Side-chain swaps in a minibinder against FliW

A tryptophan on one strand of the flagellar assembly factor FliW, from Nitrospirota, lay among aromatic and aliphatic side chains at the site covered by this 65-residue minibinder. All complexes described here were modelled, and the binding outcomes were predicted from them rather than measured.

Target sequence: MQLDTSRFGVLDIPEDSLLVFSSGLIGFSDYTKFVLLEGSAGLSYQWLQSVDDGNLAFVVVEPGLIKPNYEIRIQDDALREIAYQAGDTIGVLAIVTIPRGHPEKATVNLQGPLVLNVTKRKGKQIILNESYPLRYPLRSSQEEAVHNPAEPSPAAVHL

Starting binder: MLLKQLKEIDKYYGSESIEEISERNEKLLKEYKEKYKDRLENDKYKFARIFVGPGGSARITFEER

Here is the predicted structure of the unmutated complex.
């Protein structure tokens, strides 16, 4: 299918790449279909692009890269919503907030992760207790990344 | 290198700000959490644990309650 996006132009989206969030994301409950745009090698973030609205996208990261031993609790009703069955592959993503012009102040939402059933291509944003931060500073977790001065090519997000 | 990679995010500024989109999600999540605080801390709901490893790998385990 073709998707006209505000950030990436027209994308050709394989239908088998769609992710269904039947409840949407919090504050975005009417947006239930997404695609995860994979950048070029070396990028540590991805785009969760709405298929329902080409203007809507989230920057997401794998929280295991940011916080070691990240553990989340998921209730049975959330597992049923993503059609989890034994043997299914589970993935976890977290939304990044990036203040415009101030990427050094970027934060990761470790309190509201996205849980994906990768096998079934279904996801849900869940809410964790207050022991996980809503705005985890990326700066403090990236001190080791500052010692890696590699110059990766900018990611091409289309194709 | 994530911070360096994020410096280029402003190139992808669409009709809606990615900052405003994610901040709306955060704000409403905080409101939802307060509204459902008792349910989130209630033992009557069964749960599984997901352990997140590097590179997006995850392992799920179930505990009898």
């Amino acid at each position: 299918m073709q998707l006209d996006t505000s950030r990436f132009g027209v994308l050709d989206i394989p239908e088998d790449s769609l992710l269904v969030f039947s409840s949407g994301l919090i504050g975005f409950s009417d947006y239930t279909k997404f695609v995860l745009l994979e950048g070029s090698a070396g990028l540590s973030y991805q785009w969760l692009q709405s298929v329902d609205d080409g203007n809507l996208a989230f920057v997401v990261v794998e929280p295991g890269l940011i916080k070691p031993n990240y553990e989340i609790r998921i209730q049975d009703d959330a597992l049923r919503e993503i059609a989890y069955q034994a043997g299914d592959t589970i993935g976890v993503l977290a939304i990044v907030t990036i203040p415009r012009g101030h990427p050094e102040k970027a934060t990761v939402n470790l309190q509201g992760p996205l849980v994906l059933n990768v096998t079934k291509r279904k996801g849900k944003q869940i809410i964790l207790n207050e022991s996980y931060p809503l705005r985890y500073p990326l700066r403090s977790s990236q001190e080791e990344a500052v010692h890696n001065p590699a110059e990766p090519s900018p990611a091409a997000v289309h194709l | 290198m994530l911070l360096k990679q994020l410096k280029e995010i402003d190139k992808y500024y669409g009709s809606e700000s990615i900052e405003e989109i994610s901040e709306r999600n955060e704000k409403l999540l905080k409101e939802y959490k307060e509204k459902y605080k008792d349910r989130l801390e209630n033992d009557k709901y069964k749960f599984a644990r997901i352990f997140v490893g590097p590179g997006g790998s995850a392992r799920i385990t179930f505990e009898e309650r």

The binder's first helix lay against that tryptophan, W47, and target Y45. Its second helix crossed target F28, T97 and I127, and its first strand paired with the target backbone from Y70 to I74. Each variant added binder swaps to the baseline, the best design so far.

The first variant was L40→A + F51→L + F62→Y. L40 in the second helix had touched target I127, F51 in the first strand target E71, and loop residue F62 target L79 and Y84. By the model, this variant was far less likely to bind. No reliable complex emerged, so lost packing from the two smaller side chains was only a possible cause.

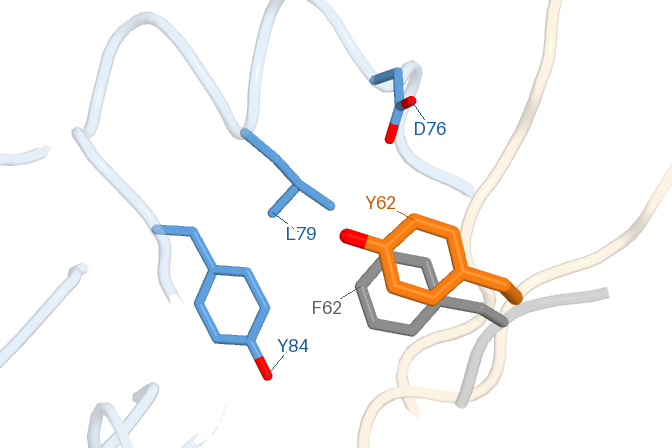
Binder F62→Y, with the old side chain in gray, the new one in orange, and target D76, L79 and Y84 in blue. These views use one predicted model apiece and draw its polar contacts as dashes; some don't hold up in repeat predictions, and the text doesn't count them.

In K46→M + I50→L, loop residue K46 had shared a backbone hydrogen bond with target D76, while strand residue I50 had paired with target I72 and nestled among I72, I74, I90 and V115. The variant was predicted to bind more weakly, and its placement was uncertain. Leucine favors strands less than isoleucine does, which may have contributed.

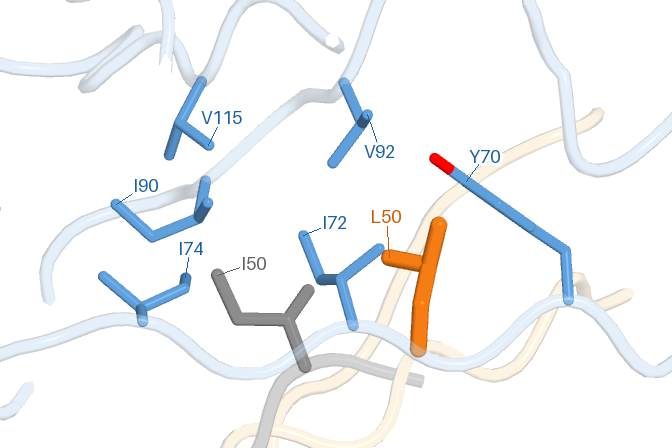
Binder I50→L among target I72, I74, I90 and V115.

Y13→F + R24→A + F47→V altered a loop tyrosine resting on target R100, a helical arginine that bonded to the backbone of target G27 and leaned on F28, and a strand phenylalanine against target R73. The result was expected to be a weaker binder. It had no dependable position on FliW, though losing the arginine's hydrogen bond was one plausible cost.

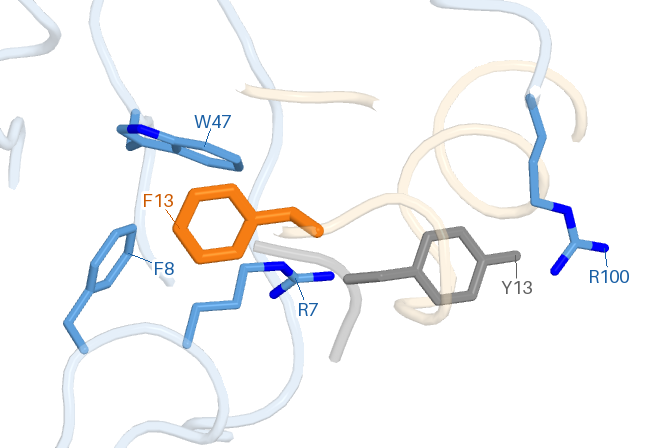
Binder Y13→F with target R7, F8, W47 and R100.

Next came Q5→E + F47→Y. In the first helix, Q5 had bonded to the backbone of target G42 and S44 and touched L43 and Y45; binder F47 had lain on target R73. Predicted binding was about the same, and the baseline stayed. E5 bonded to both the backbone and side chain of target S44, and Y47 added a hydrogen bond to target R73. These gains may have been offset by losses, including the bond to target G42.

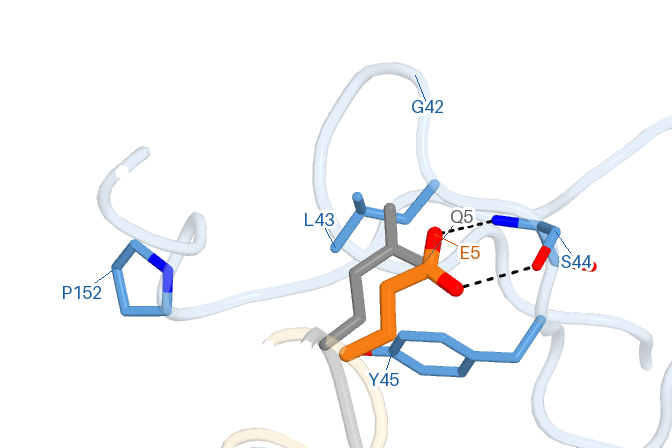
Binder Q5→E beside target G42, L43, S44 and Y45.

G14→M + L29→V + F47→L changed a loop glycine that grazed target S6 and R7, a second-helix leucine against target I26, Q111 and I127, and the phenylalanine on target R73. Together the swaps were expected to reduce affinity. The model settled on no clear arrangement; valine's poor fit to helices and the loss of a flexible glycine were both candidate reasons.

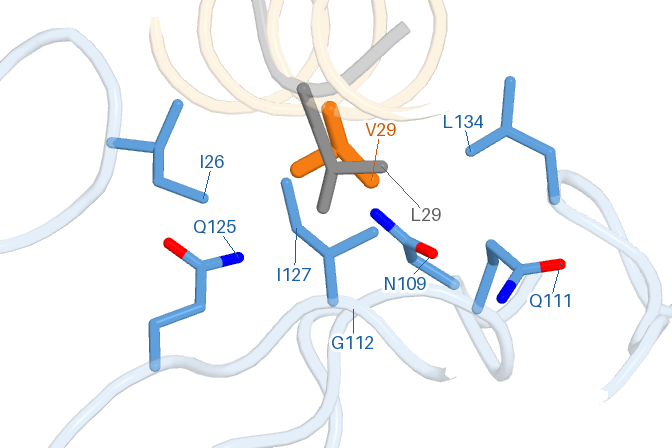
Binder L29→V near target I26, Q111 and I127.

I50→Y + G55→A replaced the isoleucine amid target I72, I74, I90 and V115, along with a loop glycine just within reach of target E62 and L65. The model rated binding less likely and gave no trustworthy complex. Tyrosine may have been too large and polar for that aliphatic pocket, or alanine may have strained the turn.

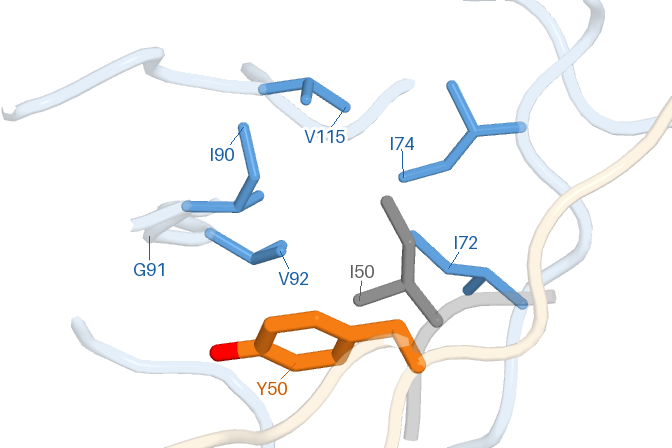
Binder I50→Y with target I72, I74, I90, V92 and V115.

In K4→E + F62→I, first-helix K4 had only brushed target P149, whereas F62 had rested on target L79 and Y84. Expected affinity was essentially unchanged, so neither swap was kept. E4 had no lasting partner and I62 hardly reached the target, suggesting that the aromatic ring was dispensable in this combination.

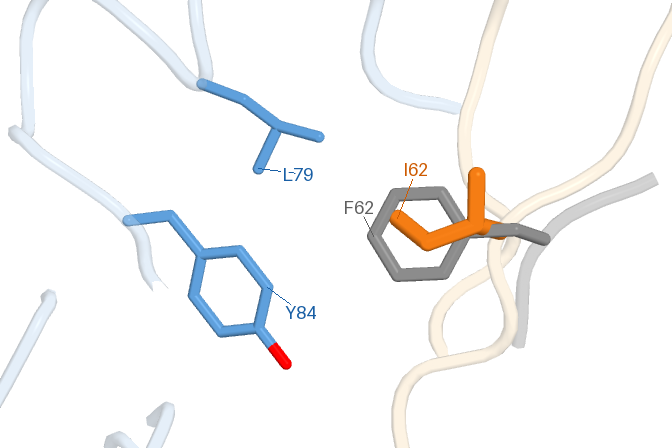
Binder F62→I next to target L79 and Y84.

Q5→M + N25→Q + K46→Y involved residues that had all made hydrogen bonds: Q5 to target G42 and S44, second-helix N25 to target Q125 and the I26 backbone, and K46 through its own backbone to target D76. Weaker binding was predicted, with no well-defined complex. Methionine could not replace glutamine's polar contacts, and the longer amide at position 25 might have overshot its partners.

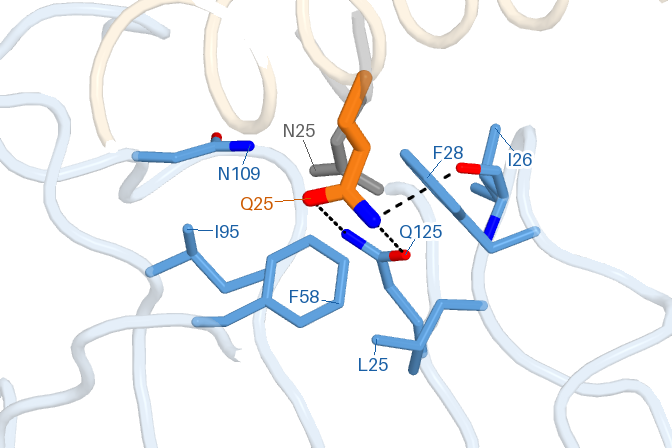
Binder N25→Q among target I26, F28, N109 and Q125.

Q5→E + L28→A revisited the glutamine beside target G42 through Y45 and shortened a second-helix leucine that had touched target G27. The modelled interface improved, and this variant became the baseline. E5 lay against target L43 and Y45 and bonded to S44, while A28 met target I26. The smaller residue may have let the helix sit more snugly, but neither swap was tested alone.

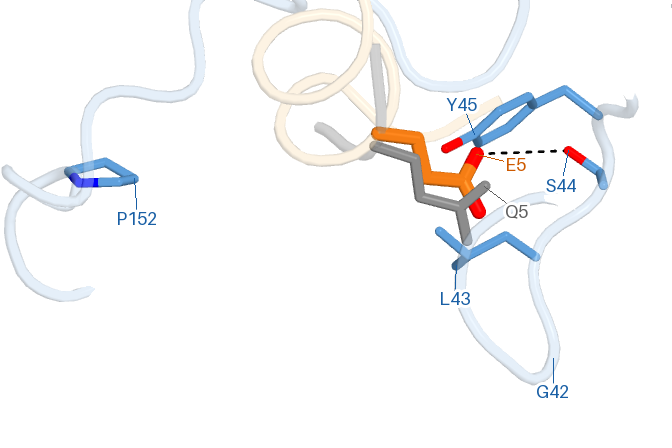
Binder Q5→E with target G42, L43, S44 and Y45.

In L6→P + I60→A, first-helix L6 had been seated against target I98, P103 and A106, and second-strand I60 against target L79 and Y84. This was expected to be a much weaker binder, and it could not be placed reliably. Proline probably disrupted the helix, while alanine would have given up hydrophobic contact at the other end of the binder.

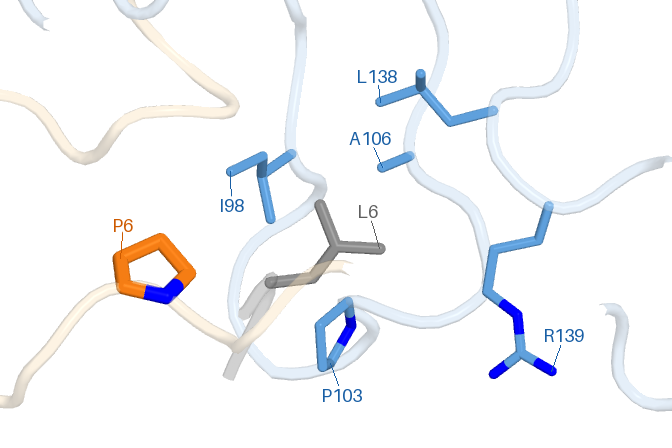
Binder L6→P, overlaid on the earlier design's pose, with target I98, P103 and A106.

I18→L + I21→L + R39→Y all fell in the second helix. I18 had touched target W47 and V59, and I21 target F28, L56 and F58; R39 had formed a salt bridge with target D77 and a backbone hydrogen bond to Q75. The variant was predicted to bind more tightly and was carried forward. Both leucines kept the same partners, Y39 lay against target Q75 and D77, and binder S22 gained a bond to the backbone of target V96. Better shape matching was a possible reason, though no single swap could be credited.

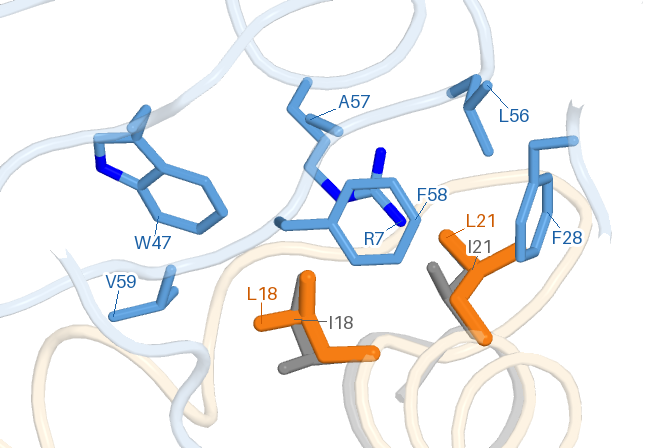
Binder I18→L + I21→L against target F28, W47, L56, F58 and V59.

E5→S + A58→M exchanged the glutamate that touched target L43 and bonded to S44, and a second-strand alanine on target I90. The modelled interface deteriorated sharply. S5 touched target L43 and Y45 but made no bond to S44, and M58 reached target G91 and V92 instead of I90. Lost hydrogen bonds, added bulk or both may have been responsible.

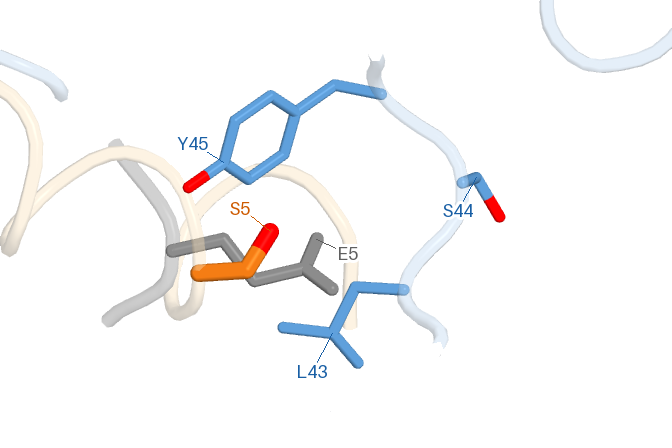
Binder E5→S beside target L43, S44 and Y45.

A48→F + V52→D changed the first strand, where A48 had paired with the backbone of target I74, and V52 had paired with target Y70 while touching Y70 and V92. A large drop in affinity was predicted. Both backbone pairings survived, and F48 reached target D76 and L79, but D52 bonded to the target G64 backbone and lost the valine's packing. A charge in this hydrophobic spot was probably costly, although crowding by phenylalanine could not be excluded.

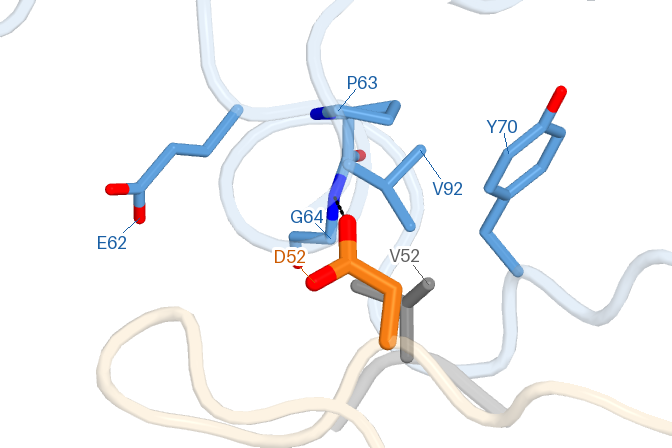
Binder V52→D near target G64, Y70 and V92.

In D10→E + L29→N, first-helix D10 had bonded to the backbone of target G101, and L29 had touched target I26 and I127. The pair was expected to enhance affinity and joined the baseline. E10 kept its bond and also reached target P103. N29 stayed against target I127 and formed hydrogen bonds with N109 and Q125. The glutamate's extra reach and the match between amides may each have helped.

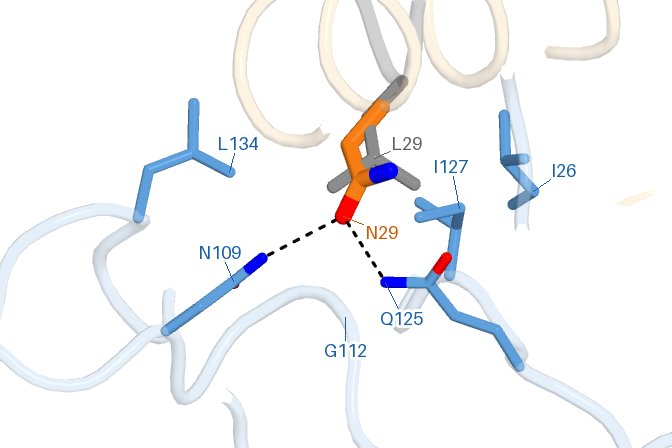
Binder L29→N among target I26, N109, Q125 and I127.

R24→I + K30→R replaced the arginine that bonded to the target G27 backbone and lay on F28, plus a second-helix lysine in glancing contact with target L134. Binding became far less likely, by the model, and no credible complex formed. Isoleucine's inability to make the arginine's hydrogen bond seemed a likelier cause than the conservative change at position 30.

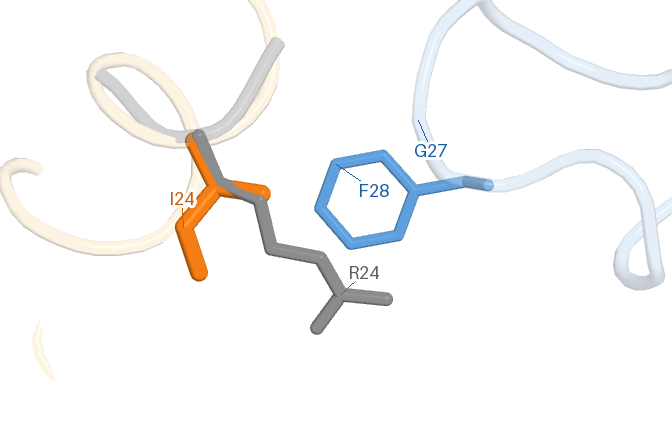
Binder R24→I beside target G27 and F28.

K4→E + V52→A changed a lysine with no steady partner and the valine against target Y70 and V92. The variant was predicted to bind more weakly. E4 also lacked a partner, while A52 kept the backbone pairing and touched target V92 but no longer packed against Y70. Since K4→E had appeared earlier in a neutral variant, the smaller side chain at position 52 was the more likely cause.

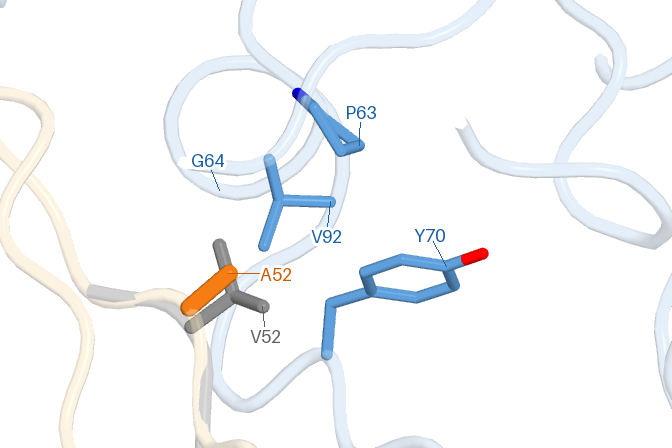
Binder V52→A with target G64, Y70 and V92.

The best design overall carried Q5→E + D10→E + I18→L + I21→L + L28→A + L29→N + R39→Y. It was expected to be a much stronger binder than the starting design, and its interface was modelled with confidence.

Final binder: MLLKELKEIEKYYGSESLEELSERNEKANKEYKEKYKDYLENDKYKFARIFVGPGGSARITFEER

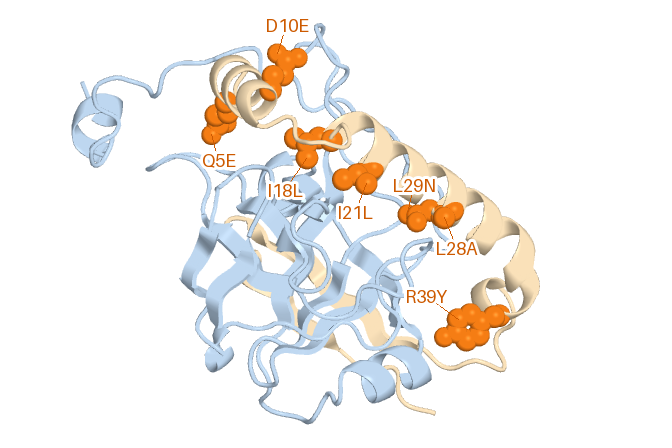
The whole final complex, with the target in pale blue, the binder in pale orange and the side chains that differ from the start as orange spheres.

The predictions favored hydrophobic side chains on the target's aromatic patch: binder I9, Y12 and L18 around target W47, and binder L21 against target F28, L56 and F58. Polar contacts flanked this patch, with binder E5 at target S44, E10 at target G101, R24 at target G27, S22 and E26 at target T97, and N25 and N29 at target Q125. A small residue at binder position 28 and tyrosine at 39 also belonged to favored combinations. Along the paired strand, the model preferred branched aliphatic residues, with binder I50 in the pocket formed by target I72, I74, I90 and V115, and binder V52 against target Y70 and V92.

The predictions argued against proline in the first helix, replacing binder R24 or I50, removing the hydrogen bonds at position 5, and putting a charged or smaller residue at position 52. Because every variant combined swaps, each of these single-position preferences remained an inference.